# Design review: an antibody Fv against 4-oxalocrotonate tautomerase

The binder covered a patch of helices and adjoining loops on bacterial 4-oxalocrotonate tautomerase, a largely polar surface with several acidic side chains. Every binding verdict here came from a prediction of the interface: structures and outcomes alike were computed, not measured.

Target sequence: MPLLRIDMIEGRSDEDLQRLLDTVQSCVVEAFGVPETDRYQIVHEHKPGRMVFLDTGLGFTRSDQMISIQFFTSPRTHVEKMKVYKLLAENLEHTCGLDPNDLLISVFTNREEDWSFAQGEAQYVTGRLP

Starting Fv: VH: QVQLTESGPGLVAPSQSLSITCTVSGFSLTDYSVHWVRQPPGKGLEWLVVIWVFGETNYNSALKSRLSISKDNSKSQVFLKMNSLQTDDTAMYYCARGYTMDYWGQGTTLTVSS VL: DIELTQSPATLSVTPGDSVSLSCRASQSVSNKLHWYQQKSHESPRLLIKYISTLLSGIPSRFSGSGSGTDFTLSINSVETEDFGMYFCQQSYDYPWTFGGGTKLEIK

Predicted complex (target, then binder):
Amino acid sequence: MPLLRIDMIEGRSDEDLQRLLDTVQSCVVEAFGVPETDRYQIVHEHKPGRMVFLDTGLGFTRSDQMISIQFFTSPRTHVEKMKVYKLLAENLEHTCGLDPNDLLISVFTNREEDWSFAQGEAQYVTGRLP
Amino acid sequence: QVQLTESGPGLVAPSQSLSITCTVSGFSLTDYSVHWVRQPPGKGLEWLVVIWVFGETNYNSALKSRLSISKDNSKSQVFLKMNSLQTDDTAMYYCARGYTMDYWGQGTTLTVSS
Amino acid sequence: DIELTQSPATLSVTPGDSVSLSCRASQSVSNKLHWYQQKSHESPRLLIKYISTLLSGIPSRFSGSGSGTDFTLSINSVETEDFGMYFCQQSYDYPWTFGGGTKLEIK
């Protein structure tokens, strides 16, 4: 199960944002092979000046269109991670006009016991989810 | 190789409707949006409409009442319909791929004349 | 609507000259500013996306710069195949708009 936190500077329209979120989900489904219903996305919109991303000396330039995507997910293979990074960079550009230099991705791996979807139950642990 | 090809009627009378088809190859309409852009003879470029990969659309508000766009992903076709044609709709009509419009068709000429 | 004002309307130059084409937006367009070339009787061709990123296959004599409302397309040492129309285009807000164009022509 991937949970995504998506940070951006405010200013995108609701339509553009919806397309962005749908694009992200499509990339995750293709790369991780998860069901389409495995969709948890939290968007954080920040005032100008409240996201400070430099380039780590890599020589690329970011704009005020920058996006950070943090994954909290059950274990993913090296191949799946490389695939999701590539698909996100490509498809967010193709469908949303996101310069690949404006996309930062980080992944945090958790376990089945780290999920409670409702009612204080750990559904993977209790067996209500496989 | 990426290719877009527009096909349309060429000549139409005022007040009639136009249908133009953009047929694409070398990419999937599930991966890329398609835009329509027109250019009157000897003039600049006017963005008309986009259909996004998931089917939502954005129209140039000046023309929205007369335009509609749709697509058939399985046939690799995008369709533009324009109603109530006027002589100033005479232009070259292009379809273009993706957010950045990185590939364009050769265009199809529409002449609106009585 | 966001207006893009291109200047000059026409540049007459000799091959080997270096030129700069201006595009000014009526409001900030962030990095959503792109440059197209259109030769006579041809479709537009994307040269530069996101202000300064050259597309694959575009000669390195082309470059883009600017920010916010002021943008420049530069051609270092114009070649004969470079003559034609140049348009800037913004994708920041609907409707998307093009500038009026700059014609680059042989002197």

Numbering is sequential along each chain and follows no antibody scheme. Binder residues are marked heavy or light, and all others belong to the target.

At the start, the heavy chain lay against target helix residues from Glu15 to Thr23 and around His94. The light chain covered Glu93, the loop from Gly97 to Asp99, and another from Ser63 to Gln65. Each candidate was compared with the parent sequence, the best design up to that point.

## 1. Heavy F54M + light K49H

When heavy F54M + light K49H was introduced, predicted binding was greatly weakened. Heavy Phe54 in CDR-H2 had rested on target Asp22 and Thr23, and light Lys49 in the framework had formed a salt bridge with Glu93. The candidate could not be placed reliably. A mostly neutral histidine would replace that charge poorly, though either swap could have been responsible.

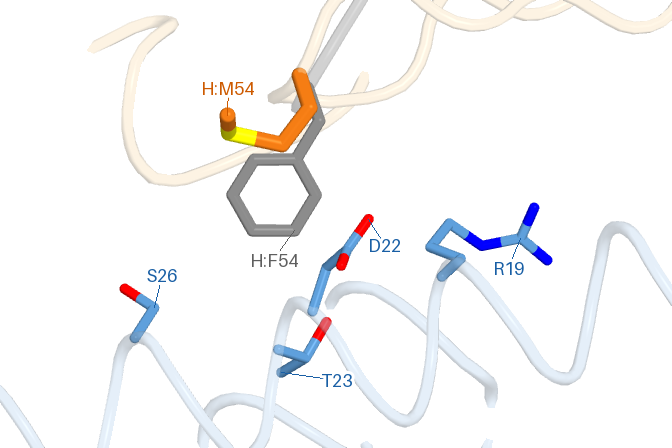
Heavy F54M overlaid on the parent's pose near target Asp22 and Thr23, with the old side chain gray, the new one orange and target residues blue. Each close-up shows one of several predicted models, with close polar atoms joined by dashes; the text goes by what most predictions agree on, which may be fewer bonds.

## 2. Light K32E + Y50K

Predicted affinity fell steeply with light K32E + Y50K. Light Lys32 in CDR-L1 had hydrogen-bonded to the backbone of target Cys96 and Gly97, while light Tyr50 in CDR-L2 had covered Glu93, Gly97 and Asp99. No dependable pose emerged. Plausibly, glutamate could not donate the lysine's hydrogen bonds, and lysine could not supply the ring's flat surface.

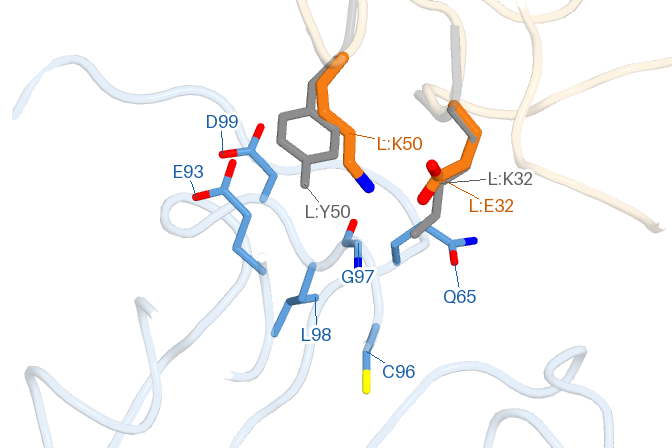
Light K32E + Y50K overlaid on the parent's pose near target Gln65, Glu93 and Gly97.

## 3. Light S30Y + K32A

Modelled binding deteriorated sharply after light S30Y + K32A. In CDR-L1, light Ser30 had hydrogen-bonded to target Asp64 and Gln65, and light Lys32 had also leaned on Gln65. The new arrangement was uncertain, so crowding by tyrosine and loss of the lysine's bonds remained only possible explanations.

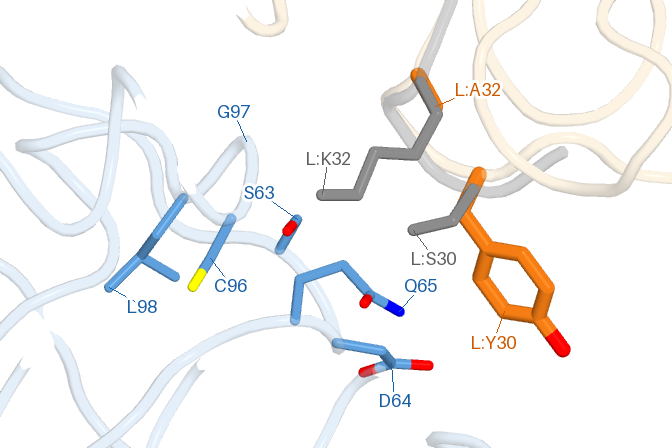
Light S30Y + K32A beside target Asp64, Gln65, Cys96 and Gly97.

## 4. Heavy S33N + G98R

With heavy S33N + G98R in the parent sequence, predicted binding improved. Heavy Gly98 in CDR-H3 had only grazed target His94, whereas arginine packed against it and made a hydrogen bond. Heavy Asn33 in CDR-H1 stayed peripheral, like the serine before it.

Elsewhere, heavy Tyr32 lost its hydrogen bond to His94, light Tyr50 its bond to Glu93, and heavy Trp52 its packing on Thr95. The arginine's reach may have outweighed these losses, but neither swap was tested alone. Both were carried forward.

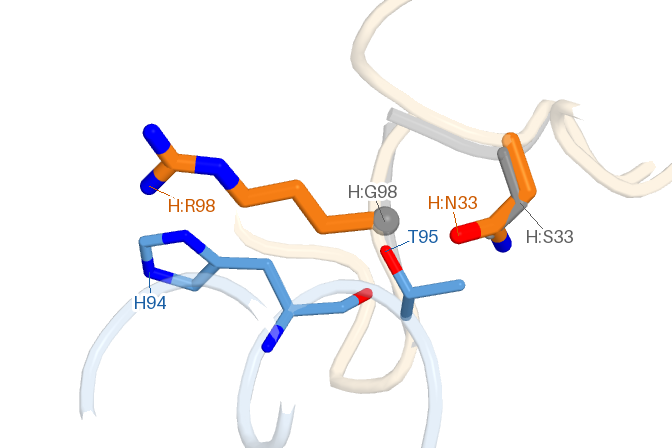
Heavy S33N + G98R beside target His94 and Thr95.

## 5. Heavy N58K + light Y92Q

Expected affinity for heavy N58K + light Y92Q was far below that of the parent sequence. There, heavy Asn58 in CDR-H2 had just brushed target Arg19, as light Tyr92 in CDR-L3 had Gln65. The candidate had no trustworthy pose, and such faint contacts did not explain the loss.

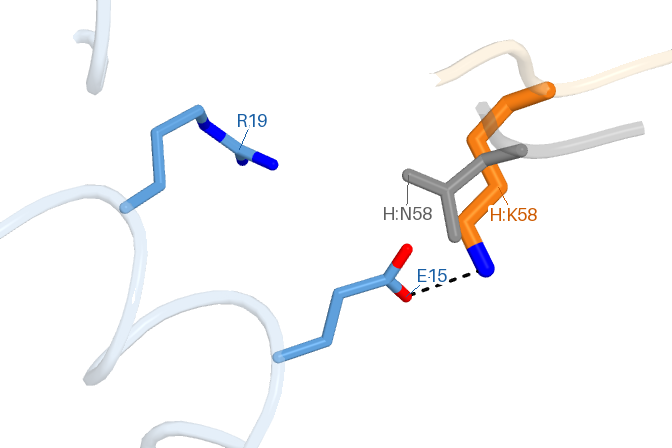
Heavy N58K near target Glu15 and Arg19.

## 6. Heavy V53K + light Y50W

Computed binding improved after heavy V53K + light Y50W. Heavy Lys53 in CDR-H2 lay against target Thr95, as valine had. Light Trp50 kept the packing on Glu93, Gly97 and Asp99, extended it to Leu98, and hydrogen-bonded to Glu93. Broader coverage of the loop may have helped, as may a positive charge near an acidic surface. Both swaps entered the parent sequence.

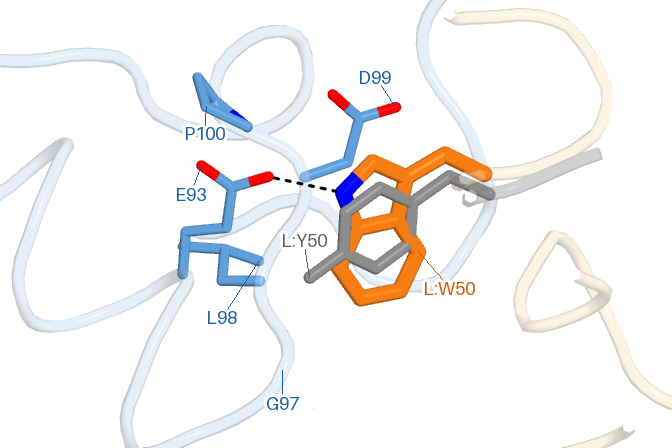
Light Y50W beside target Glu93, Gly97, Leu98 and Asp99.

## 7. Heavy E56T + light W50F

Introducing heavy E56T + light W50F strengthened predicted binding. Heavy Glu56 in CDR-H2 had scarcely reached target Arg19, and threonine made no consistent contact. Light Phe50 gave up the hydrogen bond to Glu93 but packed against the same residues as tryptophan. That suggested the bond was dispensable, although the gain could have come from either swap. Both were kept.

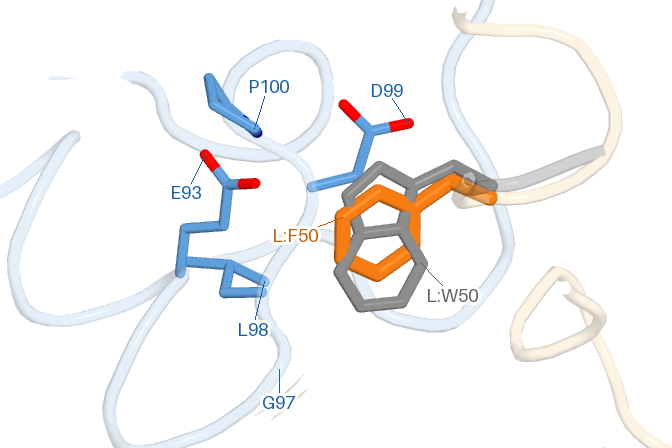
Light W50F beside target Glu93, Gly97, Leu98 and Asp99.

## 8. Heavy K53L + T56E

Predicted affinity declined with heavy K53L + T56E. Heavy Leu53 kept the contact with target Thr95 and added Arg19, which heavy Phe54 now also reached. Heavy Glu56 skimmed Glu15 and Arg19, where threonine had stood clear. Both swaps made the binder more negative, which may have cost more than the added packing returned.

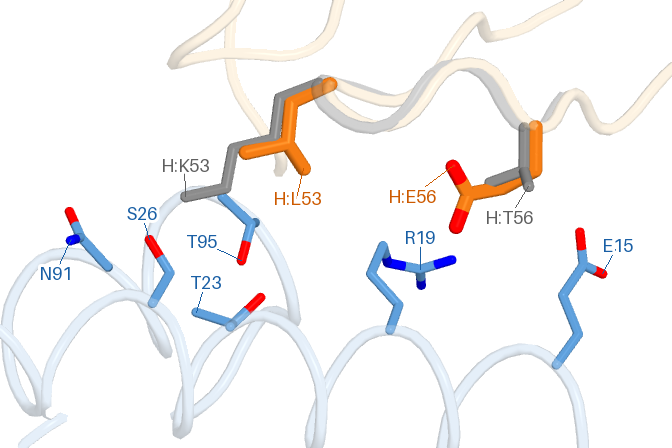
Heavy K53L + T56E near target Glu15, Arg19 and Thr95.

## 9. Heavy Y99H + light S30H

Modelled binding deteriorated after heavy Y99H + light S30H. Heavy His99 in CDR-H3 kept the main-chain hydrogen bond with target His94 and added a bond to the Gly97 backbone, but lost tyrosine's packing on His94. Light His30 still bonded to Asp64 and now pressed against it too. Heavy Asn33 and heavy Lys53 gained bonds to Thr95, so extra hydrogen bonds were no guarantee of a better prediction.

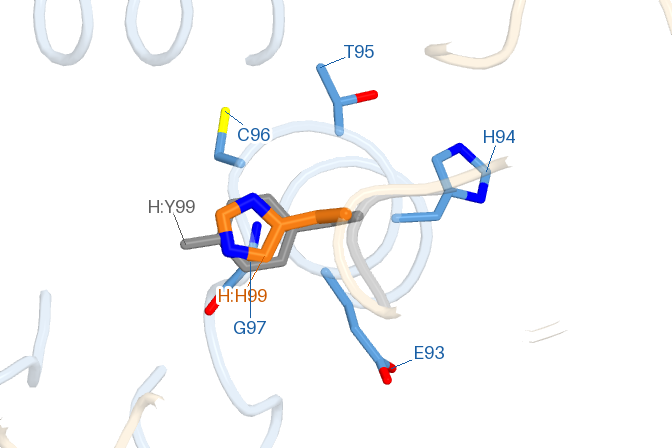
Heavy Y99H beside target His94, Cys96 and Gly97.

## 10. Light F50L + Y94G

When light F50L + Y94G was introduced, expected binding became far weaker. Light Phe50 had spanned target Glu93 and Gly97 to Asp99, while light Tyr94 in CDR-L3 had lightly touched Asp16 and Arg19. No pose could be trusted. Leucine may have covered the loop less well than a ring, or glycine may have loosened CDR-L3.

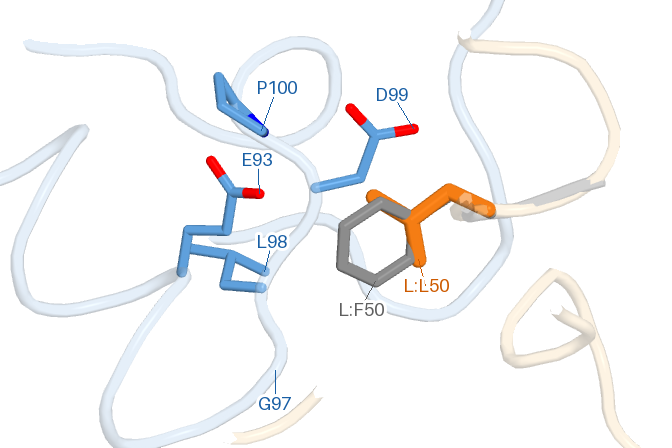
Light F50L overlaid on the parent's pose near target Glu93 and Gly97 to Pro100.

## 11. Heavy D31E + light S30Y

Computed affinity dropped sharply with heavy D31E + light S30Y. Heavy position 31 in CDR-H1 hardly met target Thr95 with either acid. Light Tyr30 rested on Asp64 but lost serine's hydrogen bond to it and the packing on Gln65. Together with candidate 3, this hinted that a bulky ring suited this polar loop poorly, though tyrosine was never tried alone.

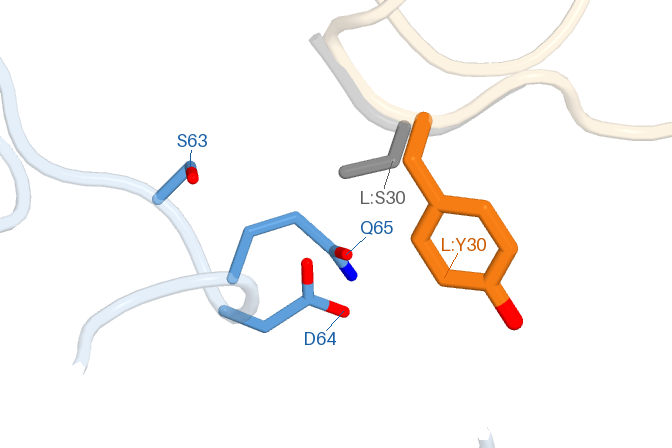
Light S30Y beside target Ser63, Asp64 and Gln65.

## 12. Heavy D31Y + R98N

Predicted binding worsened after heavy D31Y + R98N. Heavy Tyr31 made only glancing contacts, adding target Glu30 and Asn91 to Thr95. Heavy Asn98 packed against His94 as arginine had, and heavy Asn33 and light Lys32 gained bonds to the target backbone. The contacts did not account for the decline.

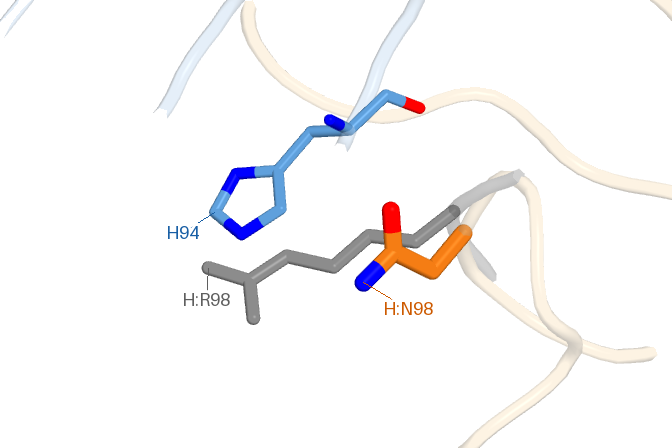
Heavy R98N beside target His94.

## 13. Heavy Y99S + light K49R

Putting heavy Y99S + light K49R into the parent sequence greatly weakened modelled binding. Light Arg49 preserved the salt bridge with target Glu93, and light Asn31 gained a bond to Asp99. Heavy Ser99 still bonded to the His94 backbone but lost the ring's packing on His94, Cys96 and Gly97. That loss offered a plausible explanation, although the swaps were not separated.

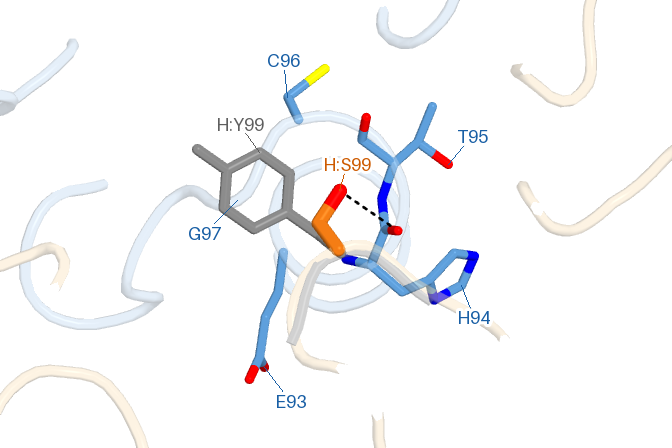
Heavy Y99S beside target His94, Cys96 and Gly97.

## 14. Heavy T100R + light F50Y

Expected affinity showed a large decline with heavy T100R + light F50Y. Heavy Thr100 in CDR-H3 had sat at the fringe of target Glu93, which light Phe50 covered along with the neighbouring loop. Without a reliable placement, any effect of arginine's bulk could not be told from that of tyrosine's hydroxyl.

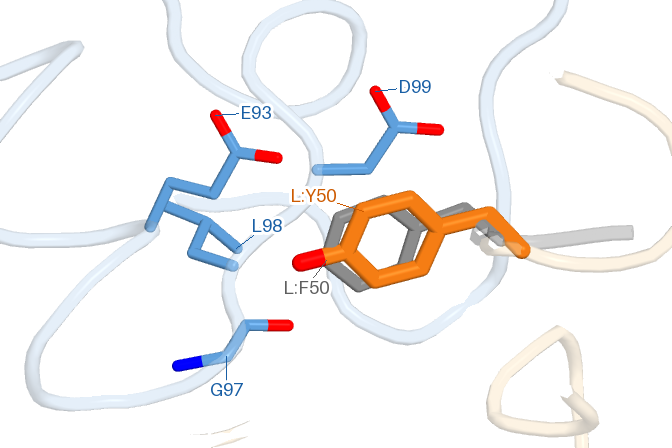
Light F50Y near target Glu93, Gly97, Leu98 and Asp99.

## 15. Heavy K53V + light F50Y

Computed binding deteriorated greatly after heavy K53V + light F50Y, which restored two starting residues. Heavy Val53 still lay against target Thr95. Light Tyr50 bonded to the Gly97 backbone but no longer covered Leu98. This mirrored candidate 6, again implicating the Leu98 contact, the lysine's charge, or both.

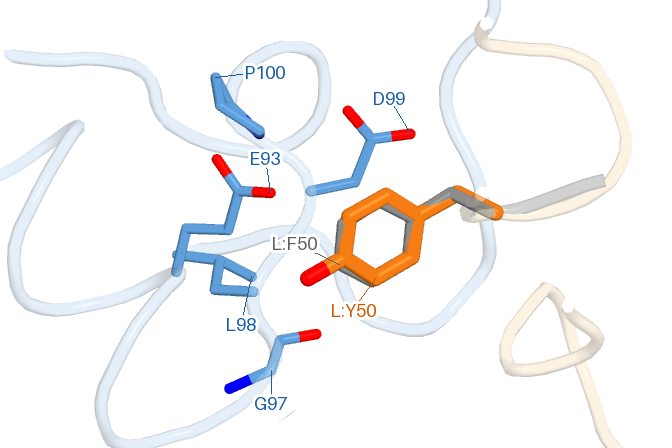
Light F50Y beside target Glu93 and Gly97 to Pro100.

## 16. Heavy Y32F + N58E

Introducing heavy Y32F + N58E left predicted binding essentially unchanged. Heavy Phe32 in CDR-H1 met target His94 as tyrosine had. Heavy Glu58 traded asparagine's hydrogen bond to Glu15 for a like charge close to it, and heavy Tyr99 lost its packing on His94. New bonds from heavy Asn33 to the His94 and Thr95 backbone, and packing of heavy Phe54 on Arg19, may have compensated. The parent sequence was retained.

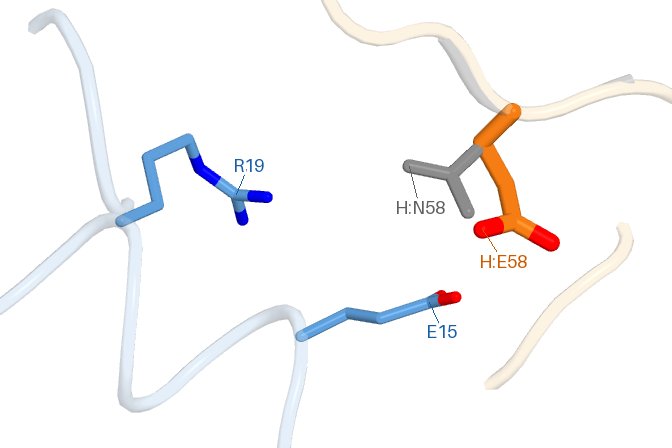
Heavy N58E near target Glu15 and Arg19.

## The resulting design and what the target favored

Candidate 7 was the best overall, carrying heavy S33N + V53K + E56T + G98R and light Y50F. Its predicted binding was far better than the starting design's, and its interface was modelled with confidence.

Final Fv: VH: QVQLTESGPGLVAPSQSLSITCTVSGFSLTDYNVHWVRQPPGKGLEWLVVIWKFGTTNYNSALKSRLSISKDNSKSQVFLKMNSLQTDDTAMYYCARRYTMDYWGQGTTLTVSS VL: DIELTQSPATLSVTPGDSVSLSCRASQSVSNKLHWYQQKSHESPRLLIKFISTLLSGIPSRFSGSGSGTDFTLSINSVETEDFGMYFCQQSYDYPWTFGGGTKLEIK

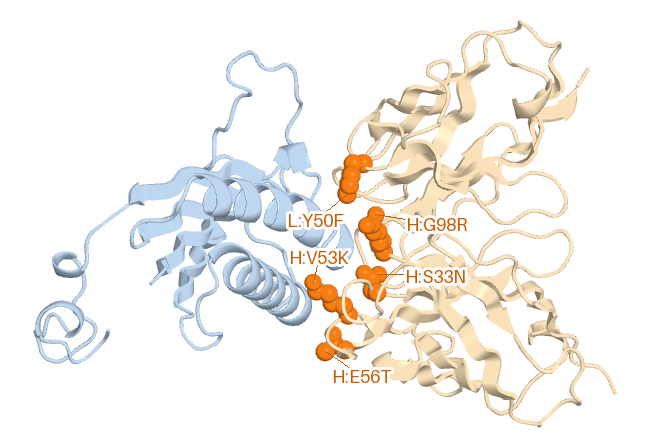
The final complex, with the target pale blue, the binder pale orange and side chains that differ from the start as orange spheres.

Since all swaps came in pairs, preferences at single positions were inferences. The predictions favored aromatic cover of the target from Glu93 to Asp99. Heavy Tyr99 combined a main-chain bond to His94 with packing on His94, Cys96 and Gly97, while heavy Arg98 and a ring at heavy position 32 also met His94. Light position 50 did best with a ring that reached Leu98, as phenylalanine and tryptophan did.

Around that core, the predictions favored positive side chains at light 49 for Glu93, light 32 for the Gly97 backbone, and heavy 53 beside Thr95. Small polar residues at light 30 and 31 suited the Ser63 to Gln65 loop. Heavy Trp52 and heavy Phe54 covered the helix from Arg19 to Thr23, with a neutral residue at heavy 56.

The predictions went against candidates that put rings at light 30, replaced light Lys32, gave up heavy Phe54 or heavy Tyr99, or removed the ring at light 50. Added negative charge fared poorly at heavy 53 and 56 together, though it was tolerated at heavy 58. Extra hydrogen bonds did not rescue candidates that also gave up much of the core's ring packing.